In Silico Affinity Maturation of a Nanobody Against a DUF4019 Domain Protein

The target was a DUF4019 domain-containing protein from the bacterium Trinickia symbiotica, and the sequence used may be one domain of it. The binder was a nanobody, a single antibody domain that reaches its target through three variable loops, CDR1 to CDR3, set on a framework. Every structure and every outcome below was computed; none was measured in a laboratory. Residue numbers simply count along each chain as shown, not by an antibody numbering scheme.

Target sequence: MRGITGISRVVGACMFAALSTIAHGAEAGASADELLGDATLLLQQIDAGQYATVWQETATFVRAKFTADGFANGLSQSRKAVGAVDHRGWASVTRLIFSHDKAIPDGLYANVDYATWLTDGRVVYEMVSFQLGSDGRWYFTGYAPRLNQGAAPQARVDQKSAQ

Starting nanobody sequence: QVQLVESVGGLVQPGDSLRLSCAASGPTSIFLYMAWFRQVPGKEREFVSHISRDGSTYYADSVEGRFTISRDSAKRTVYLQMNTLAPEDTAAYYCAASRGFGPVMRRPEQYYSWGQGTLVTVSS

Folding the sequences together gives this model.
């Protein structure tokens, strides 16, 4: 069940009501197409080593936990583990709501998970995570490449993103 | 290929302590996060704790104050000190590692190297 992983529809009621108009930017960060576009661009910036640009697009609470150099080094090491990318194929989007978490600010978050074909013929999986900002834009929060689809082997339970 | 090997778990009484360790071996030792998860048969794998490469830690609410994660980077080993164990802590405990980046590293799908698991039983 995607809801068990914290997948929820847009938390529109409180945020959109506070904005007073639905015709303006209030819906700008909510669509799956917009989020996929943002994730695609972000991954291109990571591929190109444009970490200063990524830094500018990173959520405030994440930037509070890193120096710019530490951020660039950590992200570079994570991306290097993937190797040379041939192309990225399909992606899936999961939305998450955090509330009263000790470390993560309240709000709407999203994961975009890619199947990525490498030049050496392997397929790997790259998860990019985002926080929806008060301005309606998605801000980067994390990058998690995996060599196998899914998490750990499940003992006797079908795999479902826990959230 | 990286291997993670957990220490042997055990059967303990409520209120006891137990320390688990997880040693990483193989061609790469550059993990940004190491974590412990646990699983009761028939349930989804549950986050317990993680430690980042720079030493920052985080704990699930159910274990905070009782469990402590620590790391010895020279030995490429992560530890889980489990105090004040209760029957609810009975589970298979899994060590995991990731080269993932970011503060939200609490989901099994964010980890790609896993140990085989070790059983901890707290009798009731």
């Amino acid at each position: 069940m995607r809801g068990i992983t914290g997948i929820s529809r847009v938390v529109g009621a409180c945020m959109f009501a506070a904005l007073s108009t639905i015709a303006h930017g209030a819906e700008a960060g909510a669509s799956a197409d917009e989020l996929l576009g943002d994730a695609t661009l972000l991954l291109q910036q990571i591929d190109a080593g444009q970490y200063a640009t990524v830094w500018q697009e990173t959520a405030t609470f994440v930037r509070a936990k890193f120096t710019a150099d530490g951020f660039a080094n950590g992200l570079s090491q994570s991306r290097k583990a993937v190797g040379a990318v041939d192309h990225r194929g399909w992606a899936s989007v999961t939305r998450l709501i955090f509330s009263h978490d000790k470390a993560i600010p309240d709000g709407l978050y999203a994961n975009v998970d890619y199947a990525t074909w490498l030049t050496d013929g392997r397929v790997v999986y790259e998860m990019v995570s985002f926080q929806l900002g008060s301005d309606g834009r998605w801000y980067f929060t994390g990058y998690a490449p995996r060599l196998n689809q899914g998490a750990a082997p499940q003992a006797r339970v079908d795999q479902k993103s826990a959230q | 290929q990286v291997q993670l090997v957990e220490s042997v778990g055990g059967l303990v009484q409520p209120g006891d302590s137990l320390r688990l360790s997880c040693a990483a071996s193989g061609p790469t030792s550059i993990f940004l996060y190491m974590a412990w998860f646990r699983q009761v048969p028939g349930k989804e794998r549950e986050f317990v704790s993680h430690i980042s490469r720079d030493g920052s830690t985080y704990y699930a609410d159910s274990v905070e104050g009782r469990f402590t994660i620590s790391r010895d980077s020279a030995k490429r080993t992560v530890y889980l000190q489990m105090n004040t164990l209760a029957p609810e802590d009975t589970a298979a405990y899994y060590c995991a590692a990731s080269r993932g980046f970011g503060p939200v590293m609490r989901r099994p799908e964010q980890y790609y190297s896993w140990g085989q698991g070790t059983l901890v039983t707290v009798s009731s």

In the starting model, CDR3 did most of the work. The binder's Phe101 sat among the target's Phe66, Phe71, Gly74 and Leu75, and its backbone was hydrogen-bonded to the backbone of target Tyr143. Binder Pro103 lay on target Val62 and Lys65, while binder Arg106 formed a salt bridge with target Asp101. Further along the loop, binder Glu109, Gln110 and Tyr112 covered a strand and loop running from target Ala144 to Leu147. CDR2 and the framework beside it handled a second area: binder Tyr58 rested on target Lys102 and Ala103, and binder Asp61 and Glu64 both formed salt bridges with Lys102. Each trial below made one edit to the best design so far, called the incumbent.

Trial 1. The edit was Val104Leu, in CDR3, and it ranked level with the incumbent in silico, so the starting design stayed in place. Binder Val104 had rested against target Ile104, and the leucine did the same. Both side chains are nonpolar and similar in size, which probably explains why the exchange made little difference.

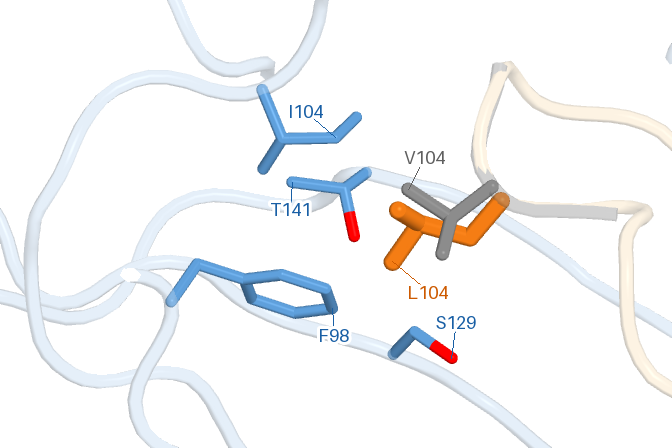
Close-up of Val104Leu near target Phe98, Ile104, Ser129 and Thr141, with the old side chain in gray, the new one in orange and the target's residues in blue. The close-ups each come from a single predicted structure, whose polar contacts are dashed; the description keeps to bonds found in a majority of the models.

Trial 2. The edit was Tyr112Trp, near the end of CDR3, and it outperformed the incumbent in silico, becoming the new one. Binder Tyr112 had lain on target Arg146 and Leu147; the tryptophan kept both and added target Pro145. A likely reason is the larger aromatic surface, which suits a neighborhood of nonpolar side chains and the long arm of an arginine. The modelled pose also shifted, and binder Arg106 lost its contact with target Ile104, so the gain may not have come from residue 112's own contacts alone.

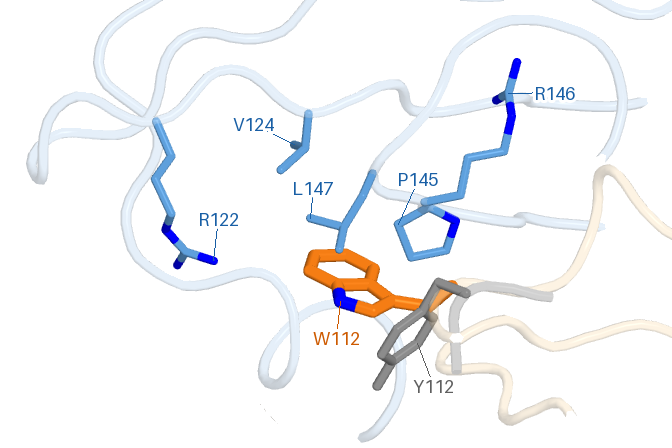
Close-up of Tyr112Trp near target Arg122, Val124, Pro145, Arg146 and Leu147.

Trial 3. The edit was Gly100Glu, in CDR3, and it was predicted to weaken binding by a large margin; the incumbent was kept. Binder Gly100 had only skimmed target Ser78, Tyr143, Ala144 and Pro145. The glutamate pressed against target Ala144, the pose moved, and nearby binder residues lost their hold: Glu109 came away from target Met127 and Arg146, and Gln110 from Ala144. The likely problem was a charged side chain placed against a mostly uncharged surface with no opposite charge to meet it.

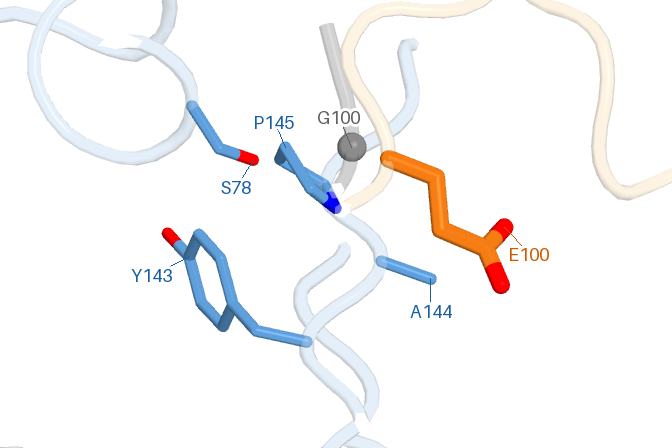
Close-up of Gly100Glu near target Ser78, Tyr143, Ala144 and Pro145.

Trial 4. The edit was Arg53Lys, in CDR2, and it ranked about even with the incumbent, which was therefore retained. Binder Arg53 had been hydrogen-bonded to target Gln77, whereas the lysine made only a glancing contact there, in a slightly different pose. Both side chains are long and positively charged. Since the bond was lost at no visible cost, it was probably worth little in this model.

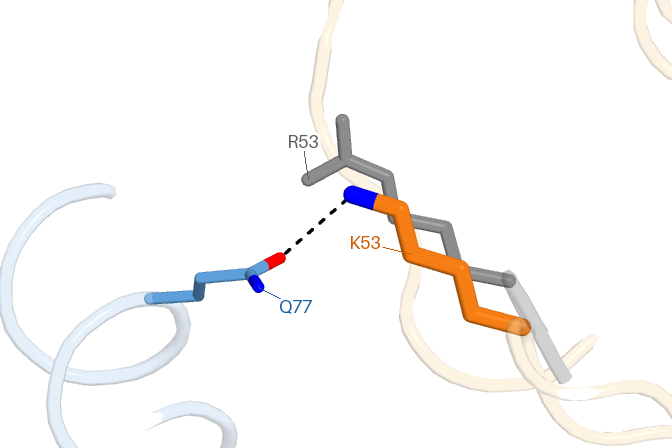
Close-up of Arg53Lys near target Gln77.

Trial 5. The edit was Gly100Arg, at the CDR3 position already tried with glutamate, and it ranked far lower than the incumbent, which stayed. Unlike the glycine, the arginine made substantial contacts: it hydrogen-bonded to target Ser129 and lay on Gly142 and Ala144. Binder Phe101 also picked up target Phe140, but the pose shifted and binder Arg53 lost its bond to target Gln77. More contact did not mean a better prediction. As with glutamate, a charge with no partner on this surface is a plausible cause, and here the charge was of the opposite sign.

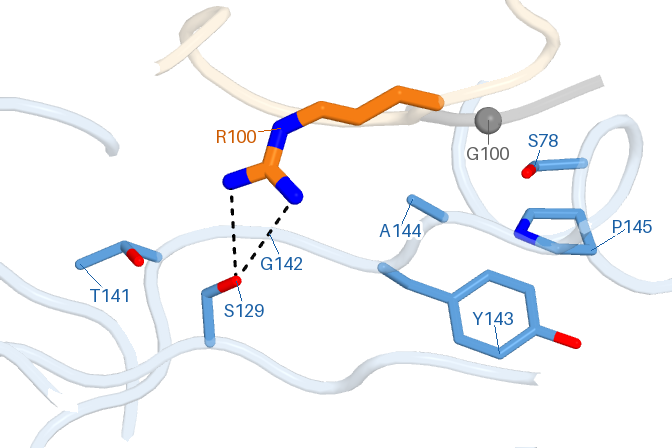
Close-up of Gly100Arg near target Ser78, Ser129, Thr141, Gly142, Tyr143, Ala144 and Pro145.

Trial 6. The edit was Arg99Ala, at the start of CDR3, and it was predicted to strengthen binding by a large margin, so it was carried forward as the new incumbent. The side chain of binder Arg99 had lain on target Ala81 and hydrogen-bonded to that residue's backbone. The alanine gave up both contacts but kept the bond between its own backbone and target Ser78. Meanwhile binder Ile30, in CDR1, came to rest on target Ala81. One reading is that removing a bulky charged side chain let a nonpolar one cover a nonpolar spot, although binder Val104 also lost its contact with target Ala103.

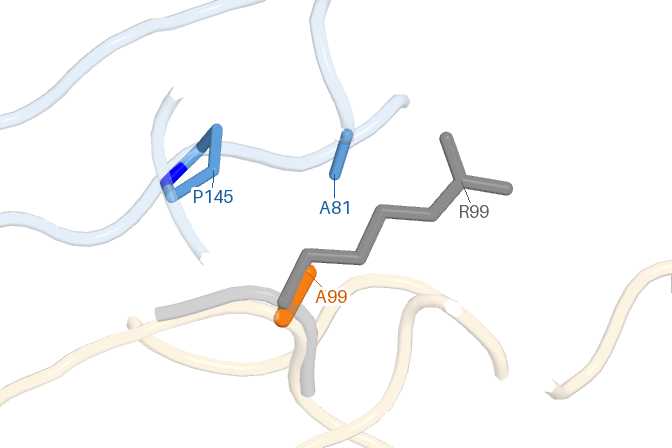
Close-up of Arg99Ala near target Ala81 and Pro145.

Trial 7. The edit was Tyr111Met, in CDR3, and it ranked higher than the incumbent, whose place it took. The contacts do not explain why. Binder Tyr111 had only grazed target Arg146, the methionine did no more, and no other contact was seen to change.

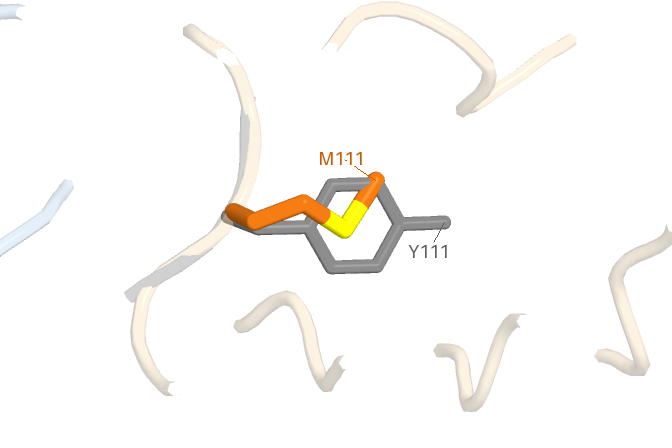
Close-up of Tyr111Met, with no target residue close enough to be drawn.

Trial 8. The edit was Trp112Val, at the CDR3 position that had earlier gone from tyrosine to tryptophan, and it was expected to reduce affinity greatly; the incumbent remained. By this stage binder Trp112 touched target Ala81, Pro145, Arg146 and Leu147. The valine held on to Arg146 and Leu147 only. Binder Arg53 regained its bond to target Gln77 and binder Met105 reached target Ala144, but neither made up the difference. The likely cause was lost size: valine is nonpolar too, but much smaller and not aromatic.

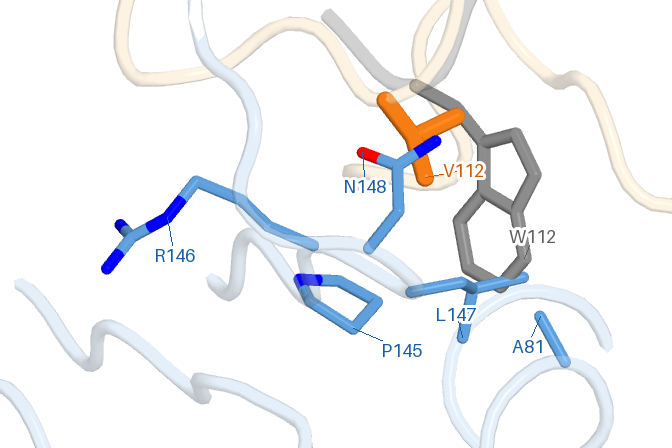
Close-up of Trp112Val near target Ala81, Pro145, Arg146, Leu147 and Asn148.

Trial 9. The edit was Trp112Gln, at the same position, and it underperformed the incumbent in silico, so the tryptophan stayed. The glutamine also lost target Ala81 and Pro145 while keeping Arg146 and Leu147, and its side chain gained a hydrogen bond to the backbone of Leu147. Elsewhere, binder Gln110 reached target Met127, and binder Arg45 left target Ala152. The new polar bond evidently did not make up for the broad aromatic surface that had been given up.

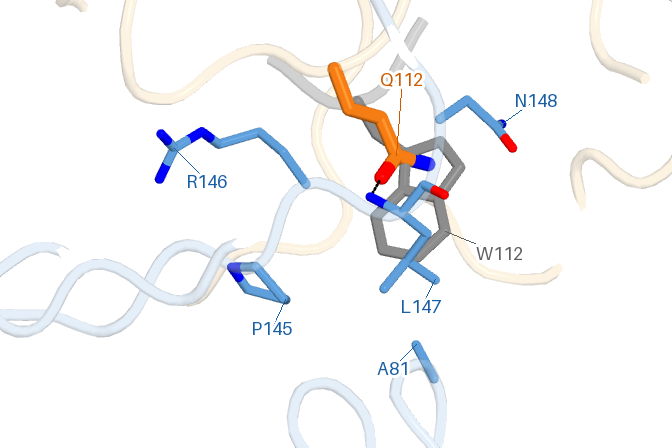
Close-up of Trp112Gln near target Ala81, Pro145, Arg146, Leu147 and Asn148.

Trial 10. The edit was Gly100Asp, again at the glycine in CDR3, and it was expected to hurt badly; the incumbent was unchanged. The aspartate rested on target Ala144, much as the glutamate had, and no other contact was seen to change. Aspartate is shorter than glutamate or arginine, so a long side chain was not needed to cause the harm. Unpaired charge remained the reason that fitted all three.

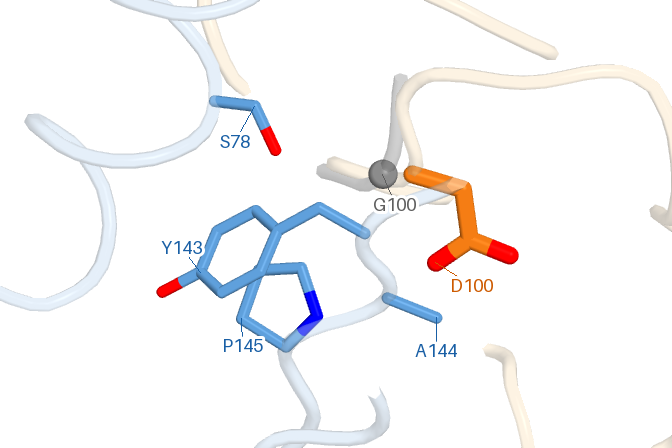
Close-up of Gly100Asp near target Ser78, Tyr143, Ala144 and Pro145.

Trial 11. The edit was Gly100Tyr, at that same glycine, and it ranked on a par with the incumbent, which was kept. The tyrosine lay on target Gly142, Tyr143 and Ala144. The pose shifted: binder Ser29 and Val104 gained contacts with target Gln77 and Ala103, while binder Arg45, Tyr58 and Tyr59 lost some of theirs around target Ala152 and Lys102. Tyrosine is large but uncharged, so its tolerance suggests that charge, rather than bulk alone, was the trouble at this position.

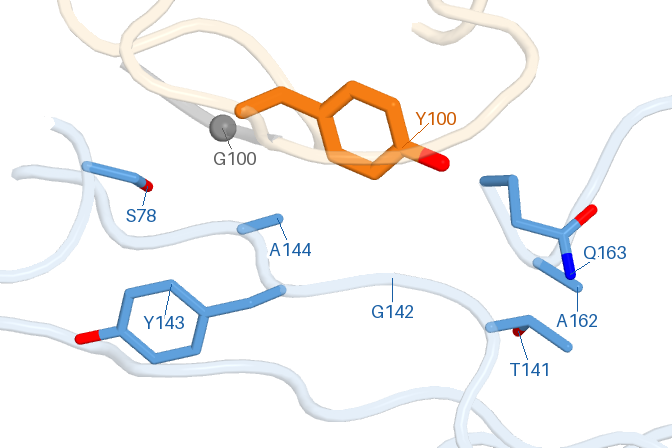
Close-up of Gly100Tyr near target Ser78, Thr141, Gly142, Tyr143, Ala144, Ala162 and Gln163.

Trial 12. The edit was Tyr59His, in CDR2, and it made almost no difference to the predicted ranking, leaving the incumbent in place. The backbone of binder Tyr59 had been hydrogen-bonded to target Lys102; with histidine, the residue had no lasting contact with the target. That bond therefore seemed to contribute little by itself, perhaps because binder Asp61 and Glu64 still held the same lysine through opposite charge.

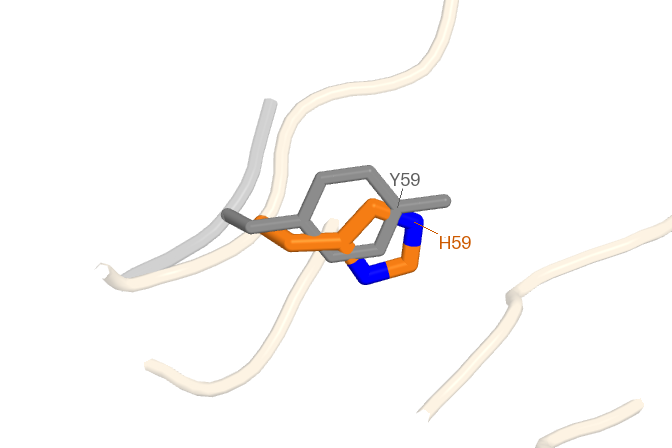
Close-up of Tyr59His, with no target residue close enough to be drawn.

Trial 13. The edit was Tyr58Arg, in CDR2, and it ranked lower than the incumbent, which was retained. Binder Tyr58 had covered target Lys102 and Ala103. The arginine lost both and placed its positive charge near that of target Lys65, a pairing expected to repel. The backbone bond from binder Tyr59 to target Lys102 went as well, though the previous trial suggested that this loss alone mattered little.

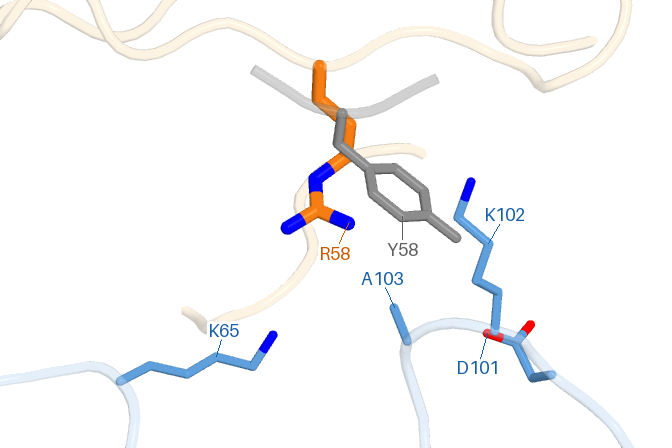
Close-up of Tyr58Arg near target Lys65, Asp101, Lys102 and Ala103.

Trial 14. The edit was Pro108Gly, in CDR3, and it was predicted to weaken binding, so the incumbent stood. Binder Pro108 had merely brushed target Ala151, and the glycine did not touch the target steadily. The pose shifted and binder Glu109 lost its contact with target Met127. Proline stiffens a loop and glycine loosens it, so the harm probably came through the loop's shape rather than through a lost contact at residue 108.

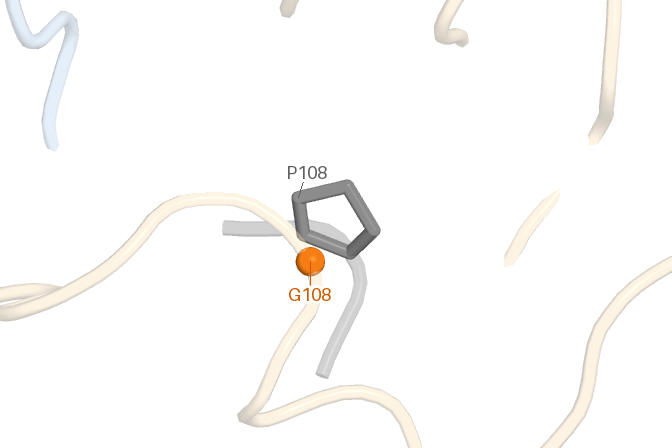
Close-up of Pro108Gly, with no target residue close enough to be drawn.

Trial 15. The edit was Tyr58Gly, back in CDR2, and it too underperformed the incumbent in silico, which was left unchanged. With no side chain, the glycine left target Lys102 and Ala103 uncovered. Two salt bridges also disappeared, binder Glu64 with target Lys102 and binder Arg106 with target Asp101, while binder Val104 gained target Ala103. Arginine and glycine had both removed the tyrosine's contacts, which points to the aromatic ring as the useful feature.

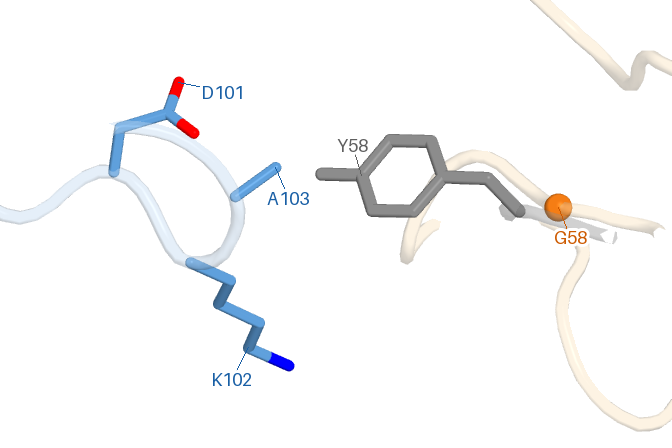
Close-up of Tyr58Gly near target Asp101, Lys102 and Ala103.

The best design overall was the incumbent from Trial 7, which carried Tyr112Trp, Arg99Ala and Tyr111Met. It was predicted to bind far better than the starting design, and its interface was modelled with confidence.

Final nanobody sequence: QVQLVESVGGLVQPGDSLRLSCAASGPTSIFLYMAWFRQVPGKEREFVSHISRDGSTYYADSVEGRFTISRDSAKRTVYLQMNTLAPEDTAAYYCAASAGFGPVMRRPEQMWSWGQGTLVTVSS

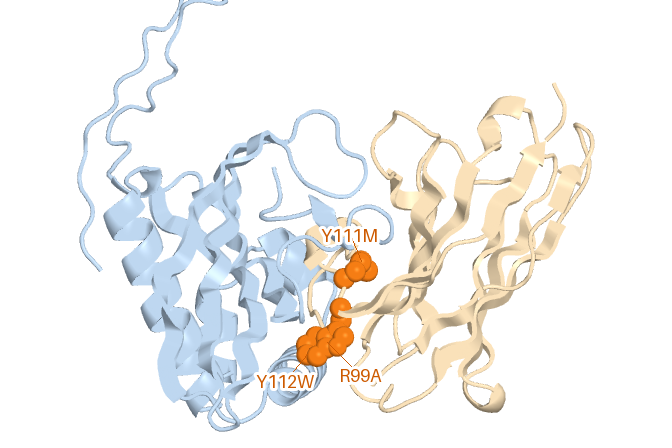
The whole final complex, with the target in pale blue, the binder in pale orange and the side chains that differ from the start shown as orange spheres.

What did this target want from a binder? At position 112, the predictions favored tryptophan: tyrosine, valine and glutamine all ranked lower, which suggests a need for a broad aromatic surface over target Ala81, Pro145, Arg146 and Leu147. At position 58, they favored tyrosine against target Lys102 and Ala103, and disfavored both an added positive charge and an empty space. At position 99, small alanine was strongly preferred to arginine, the only alternative tried. At position 100, glycine or tyrosine was acceptable, but charge of either sign was not. Proline was preferred to glycine at position 108, probably for loop shape, and methionine to tyrosine at 111, for reasons the contacts did not show.

Positions 53, 59 and 104 tolerated the single changes tried. Binder Phe101 in its nonpolar pocket, and the acidic Asp61 and Glu64 facing target Lys102, appeared central to the model but were never edited, so their importance was inferred rather than tested. Overall, the predictions favored aromatic cover and matched charges, and warned against unpaired charge near target Ala144 and against judging an edit by how many new contacts it made.